Biochemist: Our target, a bacterial PepSY domain-containing protein, offers a site where aromatic and aliphatic side chains lie among lysines and exposed backbone. How does a nanobody cover the greasy parts while satisfying the polar ones?

The target is: MKHLLLIGALLLSFSSFAGPGGGHSHGHGHSHSKKSISKEKTSEIGRYHVERLIKAGKIDASWKSSTLDKSEKKKFGKKTEWVVTFDNEKGVKGKKLYIFLKLSGEFVAANFTGK

The starting nanobody is: QVQLVESGGGSVQAGGSLRLSCAASGNTGSLWAMGWFRQAPGKEREGVAALIVFTPKTYYADSVKGRFTVSLDNAKNTVYLQMNSLKPEDTALYYCAAEEWIREDPGNGKDGYSYWGQGTQVTVSA

Predicted complex (target, then binder):
Amino acid sequence: MKHLLLIGALLLSFSSFAGPGGGHSHGHGHSHSKKSISKEKTSEIGRYHVERLIKAGKIDASWKSSTLDKSEKKKFGKKTEWVVTFDNEKGVKGKKLYIFLKLSGEFVAANFTGK
Amino acid sequence: QVQLVESGGGSVQAGGSLRLSCAASGNTGSLWAMGWFRQAPGKEREGVAALIVFTPKTYYADSVKGRFTVSLDNAKNTVYLQMNSLKPEDTALYYCAAEEWIREDPGNGKDGYSYWGQGTQVTVSA
Repeated sequence: MKHLLLIGALLLSFSSFAGPGGGHSHGHGHSHSKKSISKEKTSEIGRYHVERLIKAGKIDASWKSSTLDKSEKKKFGKKTEWVVTFDNEKGVKGKKLYIFLKLSGEFVAANFTGK
Repeated sequence: QVQLVESGGGSVQAGGSLRLSCAASGNTGSLWAMGWFRQAPGKEREGVAALIVFTPKTYYADSVKGRFTVSLDNAKNTVYLQMNSLKPEDTALYYCAAEEWIREDPGNGKDGYSYWGQGTQVTVSA
């Protein structure tokens, strides 16, 4: 259901930008005054997504008892994201779940490797 | 890195059965979903069956519902496709696929899978 036209339009806005030495609207190195959410807020958002993924049948119910391991900023190419990590002591063998958020807190993705 | 190796293909008469196996090796703990796809000559690869690892959730193409069963043996990191009541239309190269990223729907499209096996041929004679 992903609307490619919408994504394409958004992508066009990222590059309007900068010249050397002139007074300019540099666009892309600066996320429009959006600041990173606090580390503490990421744990709340991460837990919300763990519960959402369980309800959607995307991860098993044992993740409900998972505990927060850490939240940290990581670079992926030119973008920095929050990576919120949960440990699952029940169920699968010490497995970790990684929730990737934009600095704004918007959900990006999840996996079991953090990479 | 995950490697996938299919086996169990072969020739069978219509109405017969086959069981395909797909052994996963490498960093298999990273896997979120596993599934089976097939491709007949001159046709696009299509989804057959899939499951989400460690959940009871499974997915089937309409054309195989009631005849095919996907299952996983976690201890052996092996996914199976039990194929019953085979028809000539099931003739195809069958591929195992796996994915690490948690996505909206693992069952519908080849674009949701990053790891692929080499395929095993299934031929069903009339």

Structural biologist: The structures and binding effects here are all computed, and none is measured. Numbering runs sequentially along each chain, without an antibody scheme. Each design makes substitutions in the best nanobody so far, the parent sequence, and is compared with it.

Biochemist: Trp101 in CDR3 lies against target Phe100, Ala109, Ala110 and Asn111. How does Trp101Leu change binding?

Structural biologist: It sharply erodes predicted binding, and no reliable complex emerges. Leucine is probably too small to replace the broad indole.

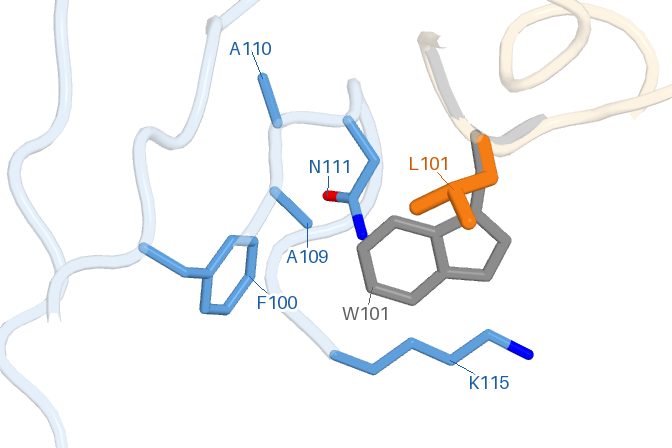
Trp101Leu, with the old side chain gray, the new one orange, and target residues including Phe100 and Asn111 blue. In every panel, a dashed line is a polar contact in that particular model; a bond that most other predictions lack is treated as absent in the text.

Biochemist: Phe54 in CDR2 touches target Val92. Does Phe54Gly disrupt association?

Structural biologist: No, modelled association is essentially unaffected. The nanobody shifts and glycine grazes target Asp60, suggesting that the ring contributes little. The parent sequence stays.

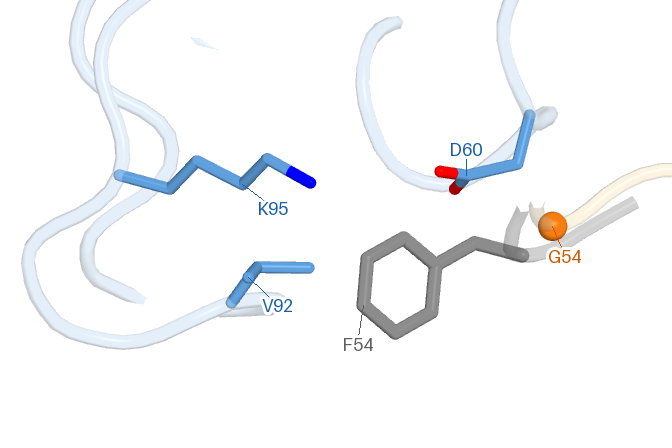
Phe54Gly beside target Asp60, Val92 and Lys95.

Biochemist: Trp32 in CDR1 contacts target Lys58 and Phe112, hydrogen-bonding to the lysine's backbone, while CDR3's Glu100 and Arg103 only skim the target. Does Trp32Glu/Glu100Tyr/Arg103Asp match, exceed or fall short of the parent sequence?

Structural biologist: It falls far short in predicted binding, with no dependable placement. Losing the tryptophan may matter, but the three effects are inseparable.

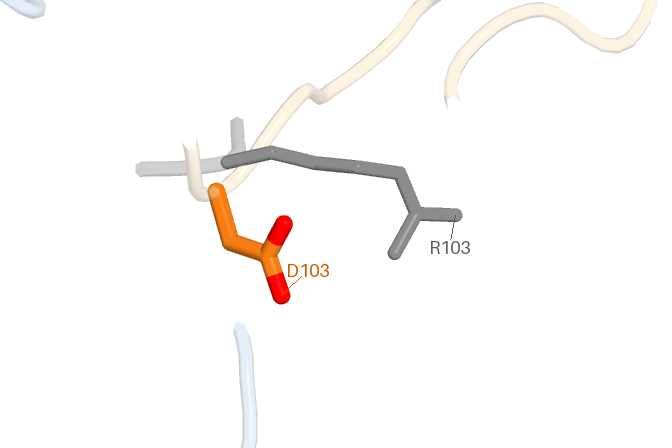
Arg103Asp, with the variant overlaid on the earlier pose.

Biochemist: Ile52 touches target Lys58, and Thr55 target Ile59 and Asp60. Ile102 nestles among target Leu53, Ala110, Asn111 and Phe112, pairing backbones with Ala110. What affinity change is expected for Ile52Leu/Thr55Asn/Ile102Phe?

Structural biologist: A large decrease. The pose becomes uncertain; phenylalanine might crowd the site, though either CDR2 substitution could be responsible.

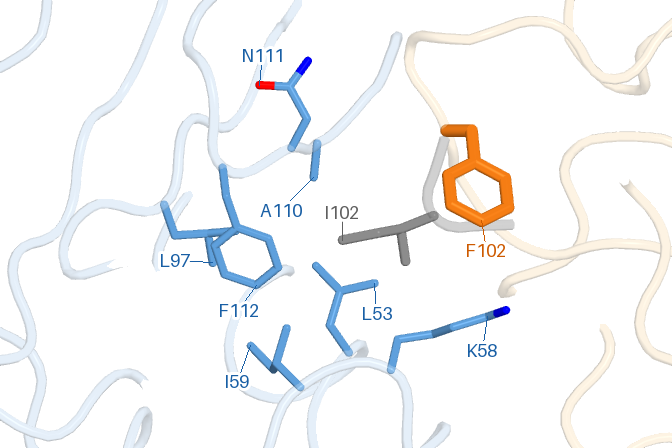
Ile102Phe among target Leu53, Lys58, Ala110 and Phe112.

Biochemist: Back to Trp101, over target Phe100 and Ala109 to Asn111. Trp101Asp would impair recognition: true?

Structural biologist: True, predicted recognition is impaired. Aspartate hydrogen-bonds to target Asn111, and nanobody Ile102 gains contact with target Lys58, but these apparently cannot repay the lost ring packing.

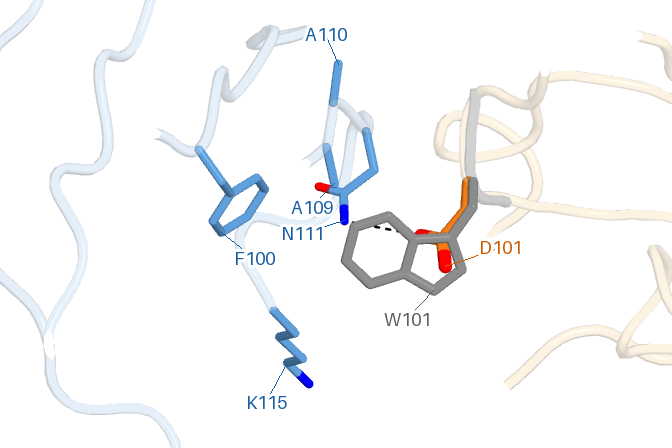
Trp101Asp beside target Phe100, Ala109 and Asn111.

Biochemist: How does Phe54Gln, replacing the ring against target Val92, change binding?

Structural biologist: It boosts predicted binding and joins the parent sequence. In a shifted pose, glutamine contacts target Ile59, Asp60 and Phe112, hydrogen-bonding to the target's Asp60 backbone and Trp63. Nanobody Thr55 trades target Asp60 for packing and a hydrogen bond to the backbone of target Gly57. Since glycine brings no gain, the amide's bonds probably matter more than removing the ring.

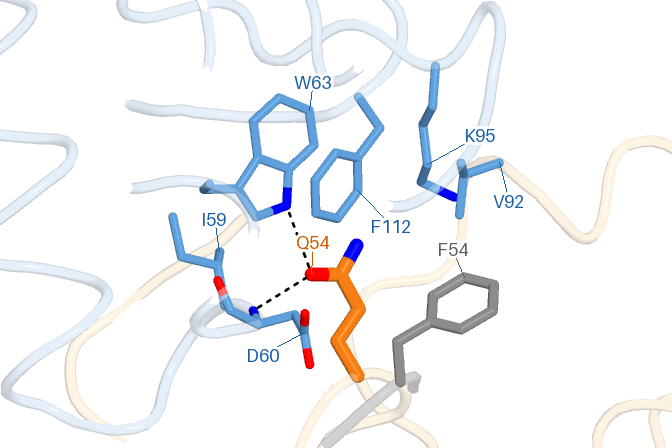
Phe54Gln with target Ile59, Asp60, Trp63 and Phe112.

Biochemist: Ile102 sits against target Leu53 and Phe112, while nanobody Glu100 and Arg103 make only glancing contacts. Does Glu100Phe/Ile102Lys/Arg103Met retain, exceed or fall short of the parent sequence's binding?

Structural biologist: It is predicted to fall far short, leaving no credible complex. Burying lysine's charge among hydrophobic residues is one plausible cause.

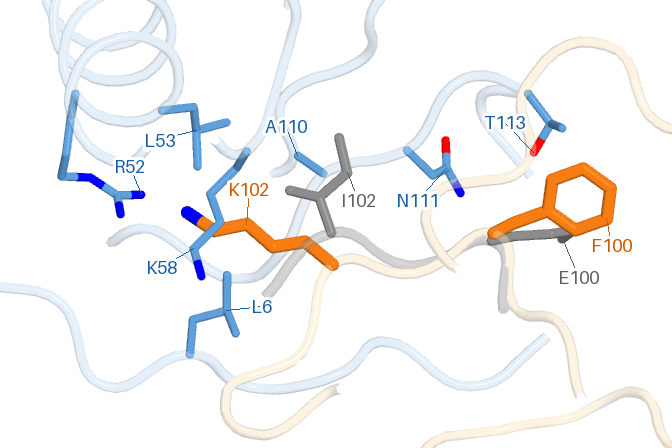
Ile102Lys and Glu100Phe, overlaid on the earlier pose, near target Leu53, Ala110 and Thr113.

Biochemist: Ser30 in CDR1 brushes target Phe112 and Thr113. What affinity change is expected for Ser30Gly?

Structural biologist: None to speak of, so it is set aside. Glycine brushes the same residues, suggesting a dispensable hydroxyl, although a shift costs some CDR2 packing.

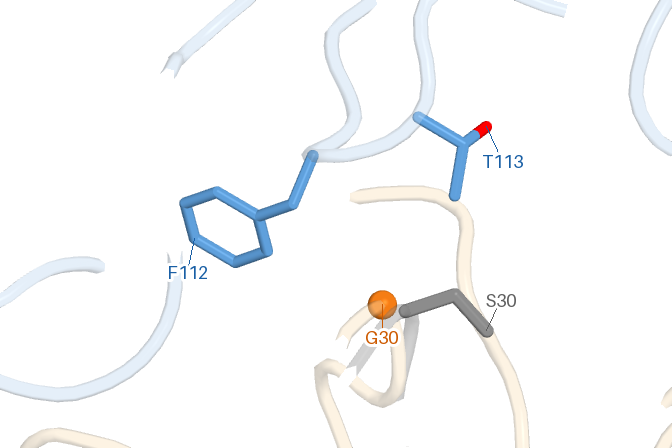
Ser30Gly near target Phe112 and Thr113, with the old binder overlaid on the new pose.

Biochemist: Gly29's backbone bonds to target Lys95, and Trp101 covers the target's Phe100 patch. Glu104 makes a salt bridge with target Arg52 and a backbone hydrogen bond to target Lys58. Gly29Val/Trp101Tyr/Glu104Arg would impair recognition: true?

Structural biologist: True, severely, in the predictions. No convincing pose remains. A smaller ring and repulsion from target Arg52 could both contribute.

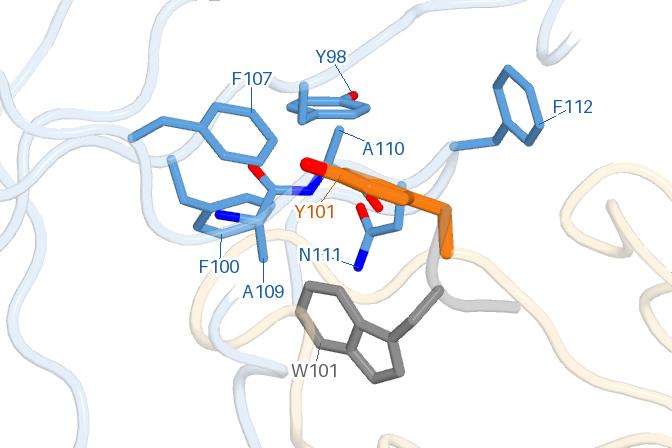
Trp101Tyr, overlaid on the earlier pose, near target Phe100, Ala109 and Asn111.

Biochemist: Glu104Asp shortens that partner of target Arg52 and Lys58. What happens to binding?

Structural biologist: Modelled binding erodes. Aspartate keeps the salt bridge and meets target Phe107, but loses the backbone bond, while nanobody Gln54 leaves target Ile59. Charge alone seems insufficient.

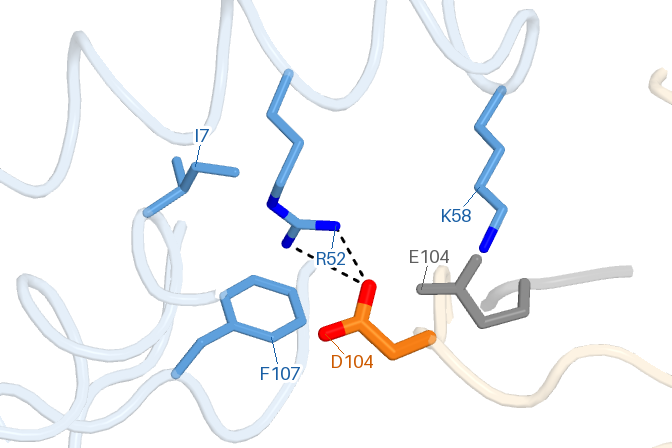
Glu104Asp with target Arg52, Lys58 and Phe107.

Biochemist: Gly29 bonds to target Lys95, Ile102 packs between target Leu53 and Phe112, and Arg103 grazes target Leu4 and Lys58. Does Gly29Ser/Ile102Tyr/Arg103Lys disrupt association?

Structural biologist: No, computed association is about the same, and the parent sequence stands. In a different pose, tyrosine contacts target Leu53, Lys58 and Phe107 and keeps the backbone pairing with target Ala110; the serine and lysine hardly engage. Repositioning may accommodate the ring.

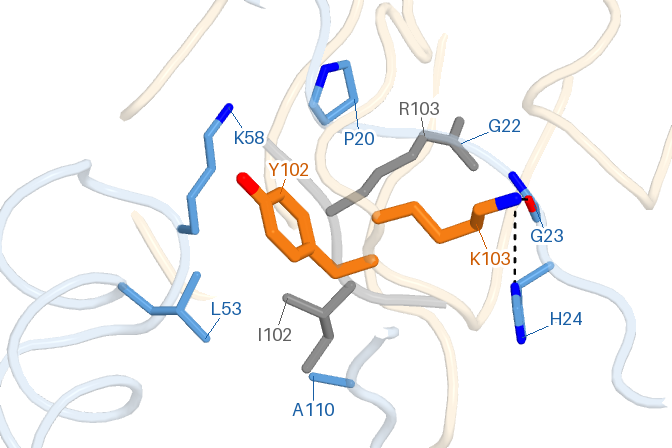
Ile102Tyr and Arg103Lys near target Leu53, Lys58 and Ala110, with the old binder overlaid on the new pose.

Biochemist: Ser30 and Arg103 only skim the target, whereas Trp32 holds target Lys58 and Phe112. Does Ser30Gly/Trp32Phe/Arg103Tyr match, exceed or fall short of the parent sequence?

Structural biologist: It exceeds it in predicted binding, and all three carry forward. The nanobody sits differently, with Phe32 keeping only the packing against target Lys58. Tyr103 lies against target His24 and Ala109, its backbone bonding to target Lys58. These added contacts may explain the gain, though no design isolates the tyrosine.

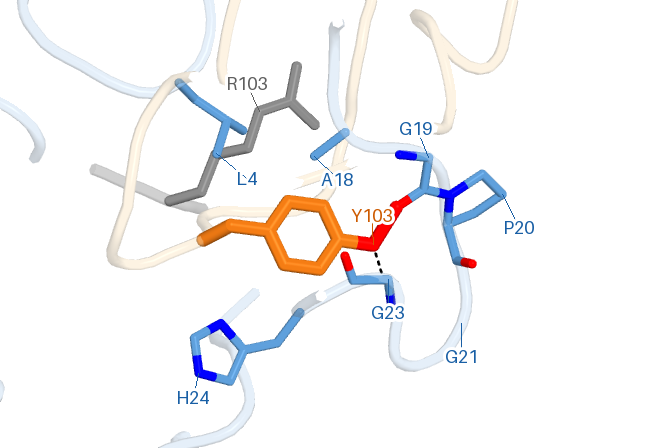
Arg103Tyr near target Gly23 and His24, with the old binder overlaid on the new pose.

Biochemist: Gly29 now lacks a steady partner, Lys57 grazes target Ala56 and Gly57, and Asp105 grazes target His24. What affinity change is expected for Gly29Ser/Lys57Val/Asp105Ser?

Structural biologist: A large decrease. The pose shifts, valine meets target Gly57, and both serines touch only lightly. These contacts don't explain the loss.

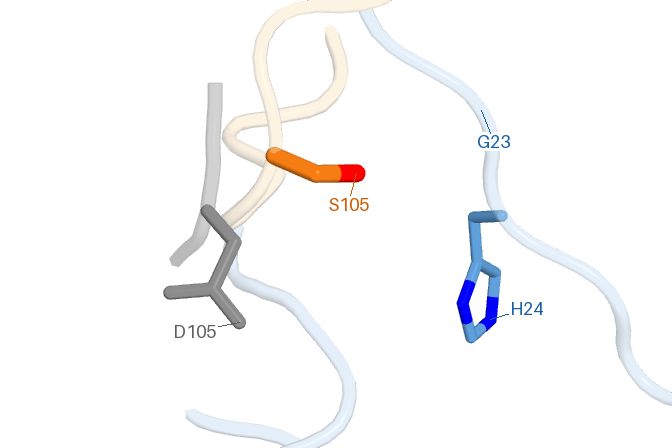
Asp105Ser beside target Gly23 and His24.

Biochemist: Gly112 in CDR3 has no consistent target contact. Gly112Lys would impair recognition: true?

Structural biologist: Not true; predicted recognition stays steady. Lysine reaches target Leu11 in a shifted pose, apparently to little benefit, and is not kept.

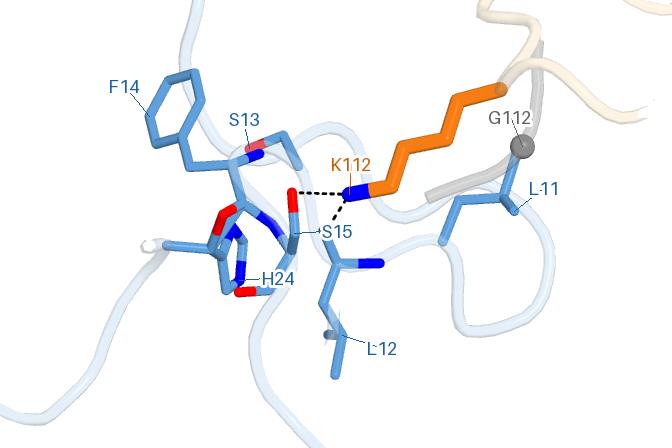
Gly112Lys near target Leu11 and Phe14, with the old binder overlaid on the new pose.

Biochemist: Thr55 bonds to the target's Gly57 backbone and touches its Ile59. Ile102 contacts target Lys58, Ala110 and Phe112, and nanobody Gly112 is free. How does Thr55Ile/Ile102Val/Gly112Asn change binding?

Structural biologist: It greatly erodes modelled binding. As the pose shifts, Ile55 meets target Asp60, and nanobody Tyr103 leaves target His24. Valine keeps the backbone pairing but trades target Phe112 for Leu53; asparagine finds no partner. Losing threonine's hydrogen bond may be part of the cost.

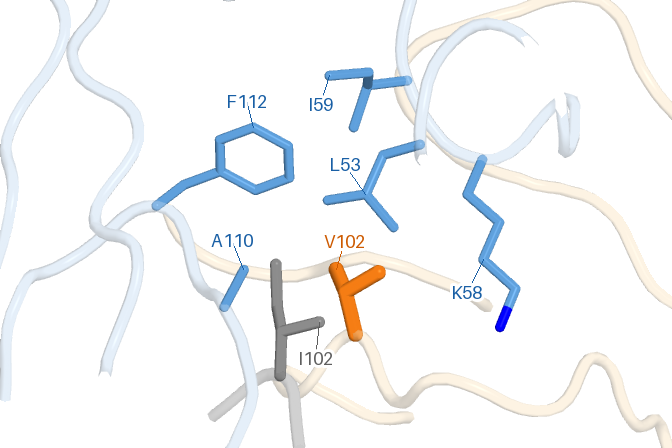
Ile102Val among target Leu53, Lys58, Ala110 and Phe112.

Biochemist: Gly30 brushes target Phe112 and Thr113, Tyr59 in CDR2 has no steady contact, and Asp111 in CDR3 grazes target Gly23. Does Gly30Ile/Tyr59Phe/Asp111Pro disrupt association?

Structural biologist: Yes, predicted association weakens. In a shifted pose, isoleucine meets target Thr113, phenylalanine target Ile7, Gly8 and Leu11, and proline target Gly23. The framework gains contacts too, but nanobody Thr55 loses its hydrogen bond and its packing against target Ile59, which may outweigh these additions.

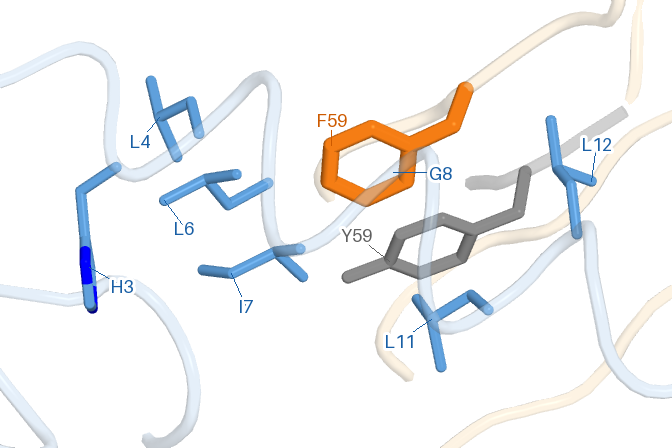
Tyr59Phe beside target Ile7, Gly8 and Leu11.

Biochemist: Ala33 in CDR1 has no stable contact, Ile102 rests against target Lys58, Ala110 and Phe112, and Gly109 in CDR3 skims target Phe17. Does Ala33Leu/Ile102Leu/Gly109Arg match, exceed or fall short of the parent sequence?

Structural biologist: Its computed binding falls far short. In a different pose, Leu102 keeps the backbone pairing but exchanges target Phe112 for Leu53, while Leu33 and Arg109 find no steady partners. The contacts leave the cause unclear.

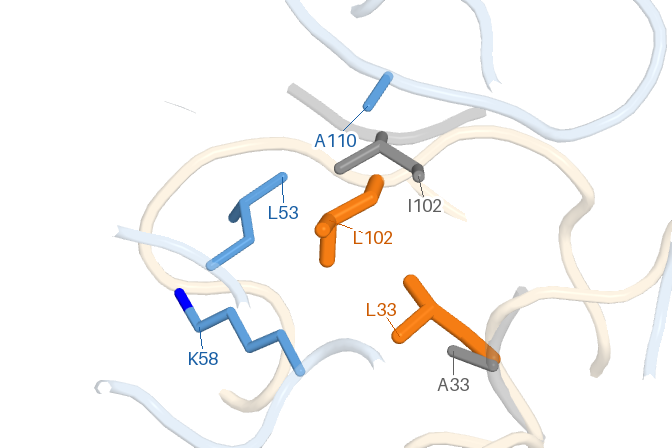
Ile102Leu and Ala33Leu with target Leu53, Lys58 and Ala110, the old binder overlaid on the new pose.

Biochemist: Which design is best overall?

Structural biologist: Ser30Gly/Trp32Phe/Phe54Gln/Arg103Tyr, which has a confidently modelled interface and is predicted to bind far better than the start.

Its sequence is: QVQLVESGGGSVQAGGSLRLSCAASGNTGGLFAMGWFRQAPGKEREGVAALIVQTPKTYYADSVKGRFTVSLDNAKNTVYLQMNSLKPEDTALYYCAAEEWIYEDPGNGKDGYSYWGQGTQVTVSA

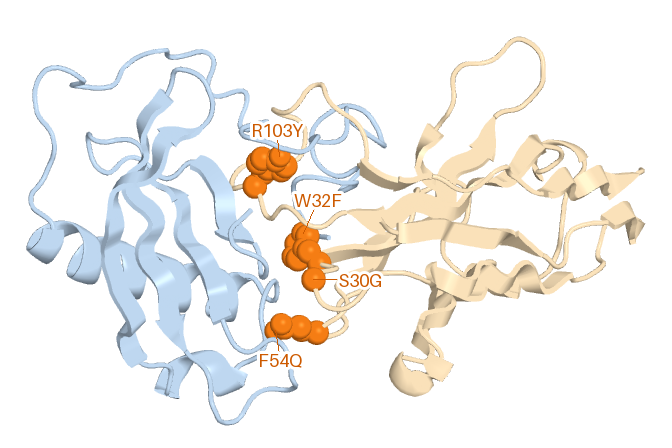
The final complex, with the target pale blue, the binder pale orange and the substituted side chains as orange spheres.

Biochemist: So what does this target want from a binder?

Structural biologist: The predictions favor a hydrophobic CDR3 core: a broad tryptophan at 101 over target Phe100 and Ala109 to Asn111, and isoleucine at 102 pairing backbones with target Ala110, though tyrosine is tolerated there in one combination. Glutamate is preferred to aspartate at 104. Tyrosine at 103, against target His24 and Ala109, is favored alongside phenylalanine at 32, which joins nanobody Ile52 against target Lys58. In CDR2, they favor neutral hydrogen-bonding side chains: glutamine at 54 for target Asp60 and Trp63, and threonine at 55 for target Gly57.

They argue against shrinking Trp101 and, less certainly because the substitutions come in groups, against placing a charge at 102, reversing the charge at 104, or trading Thr55's hydrogen bond for peripheral packing.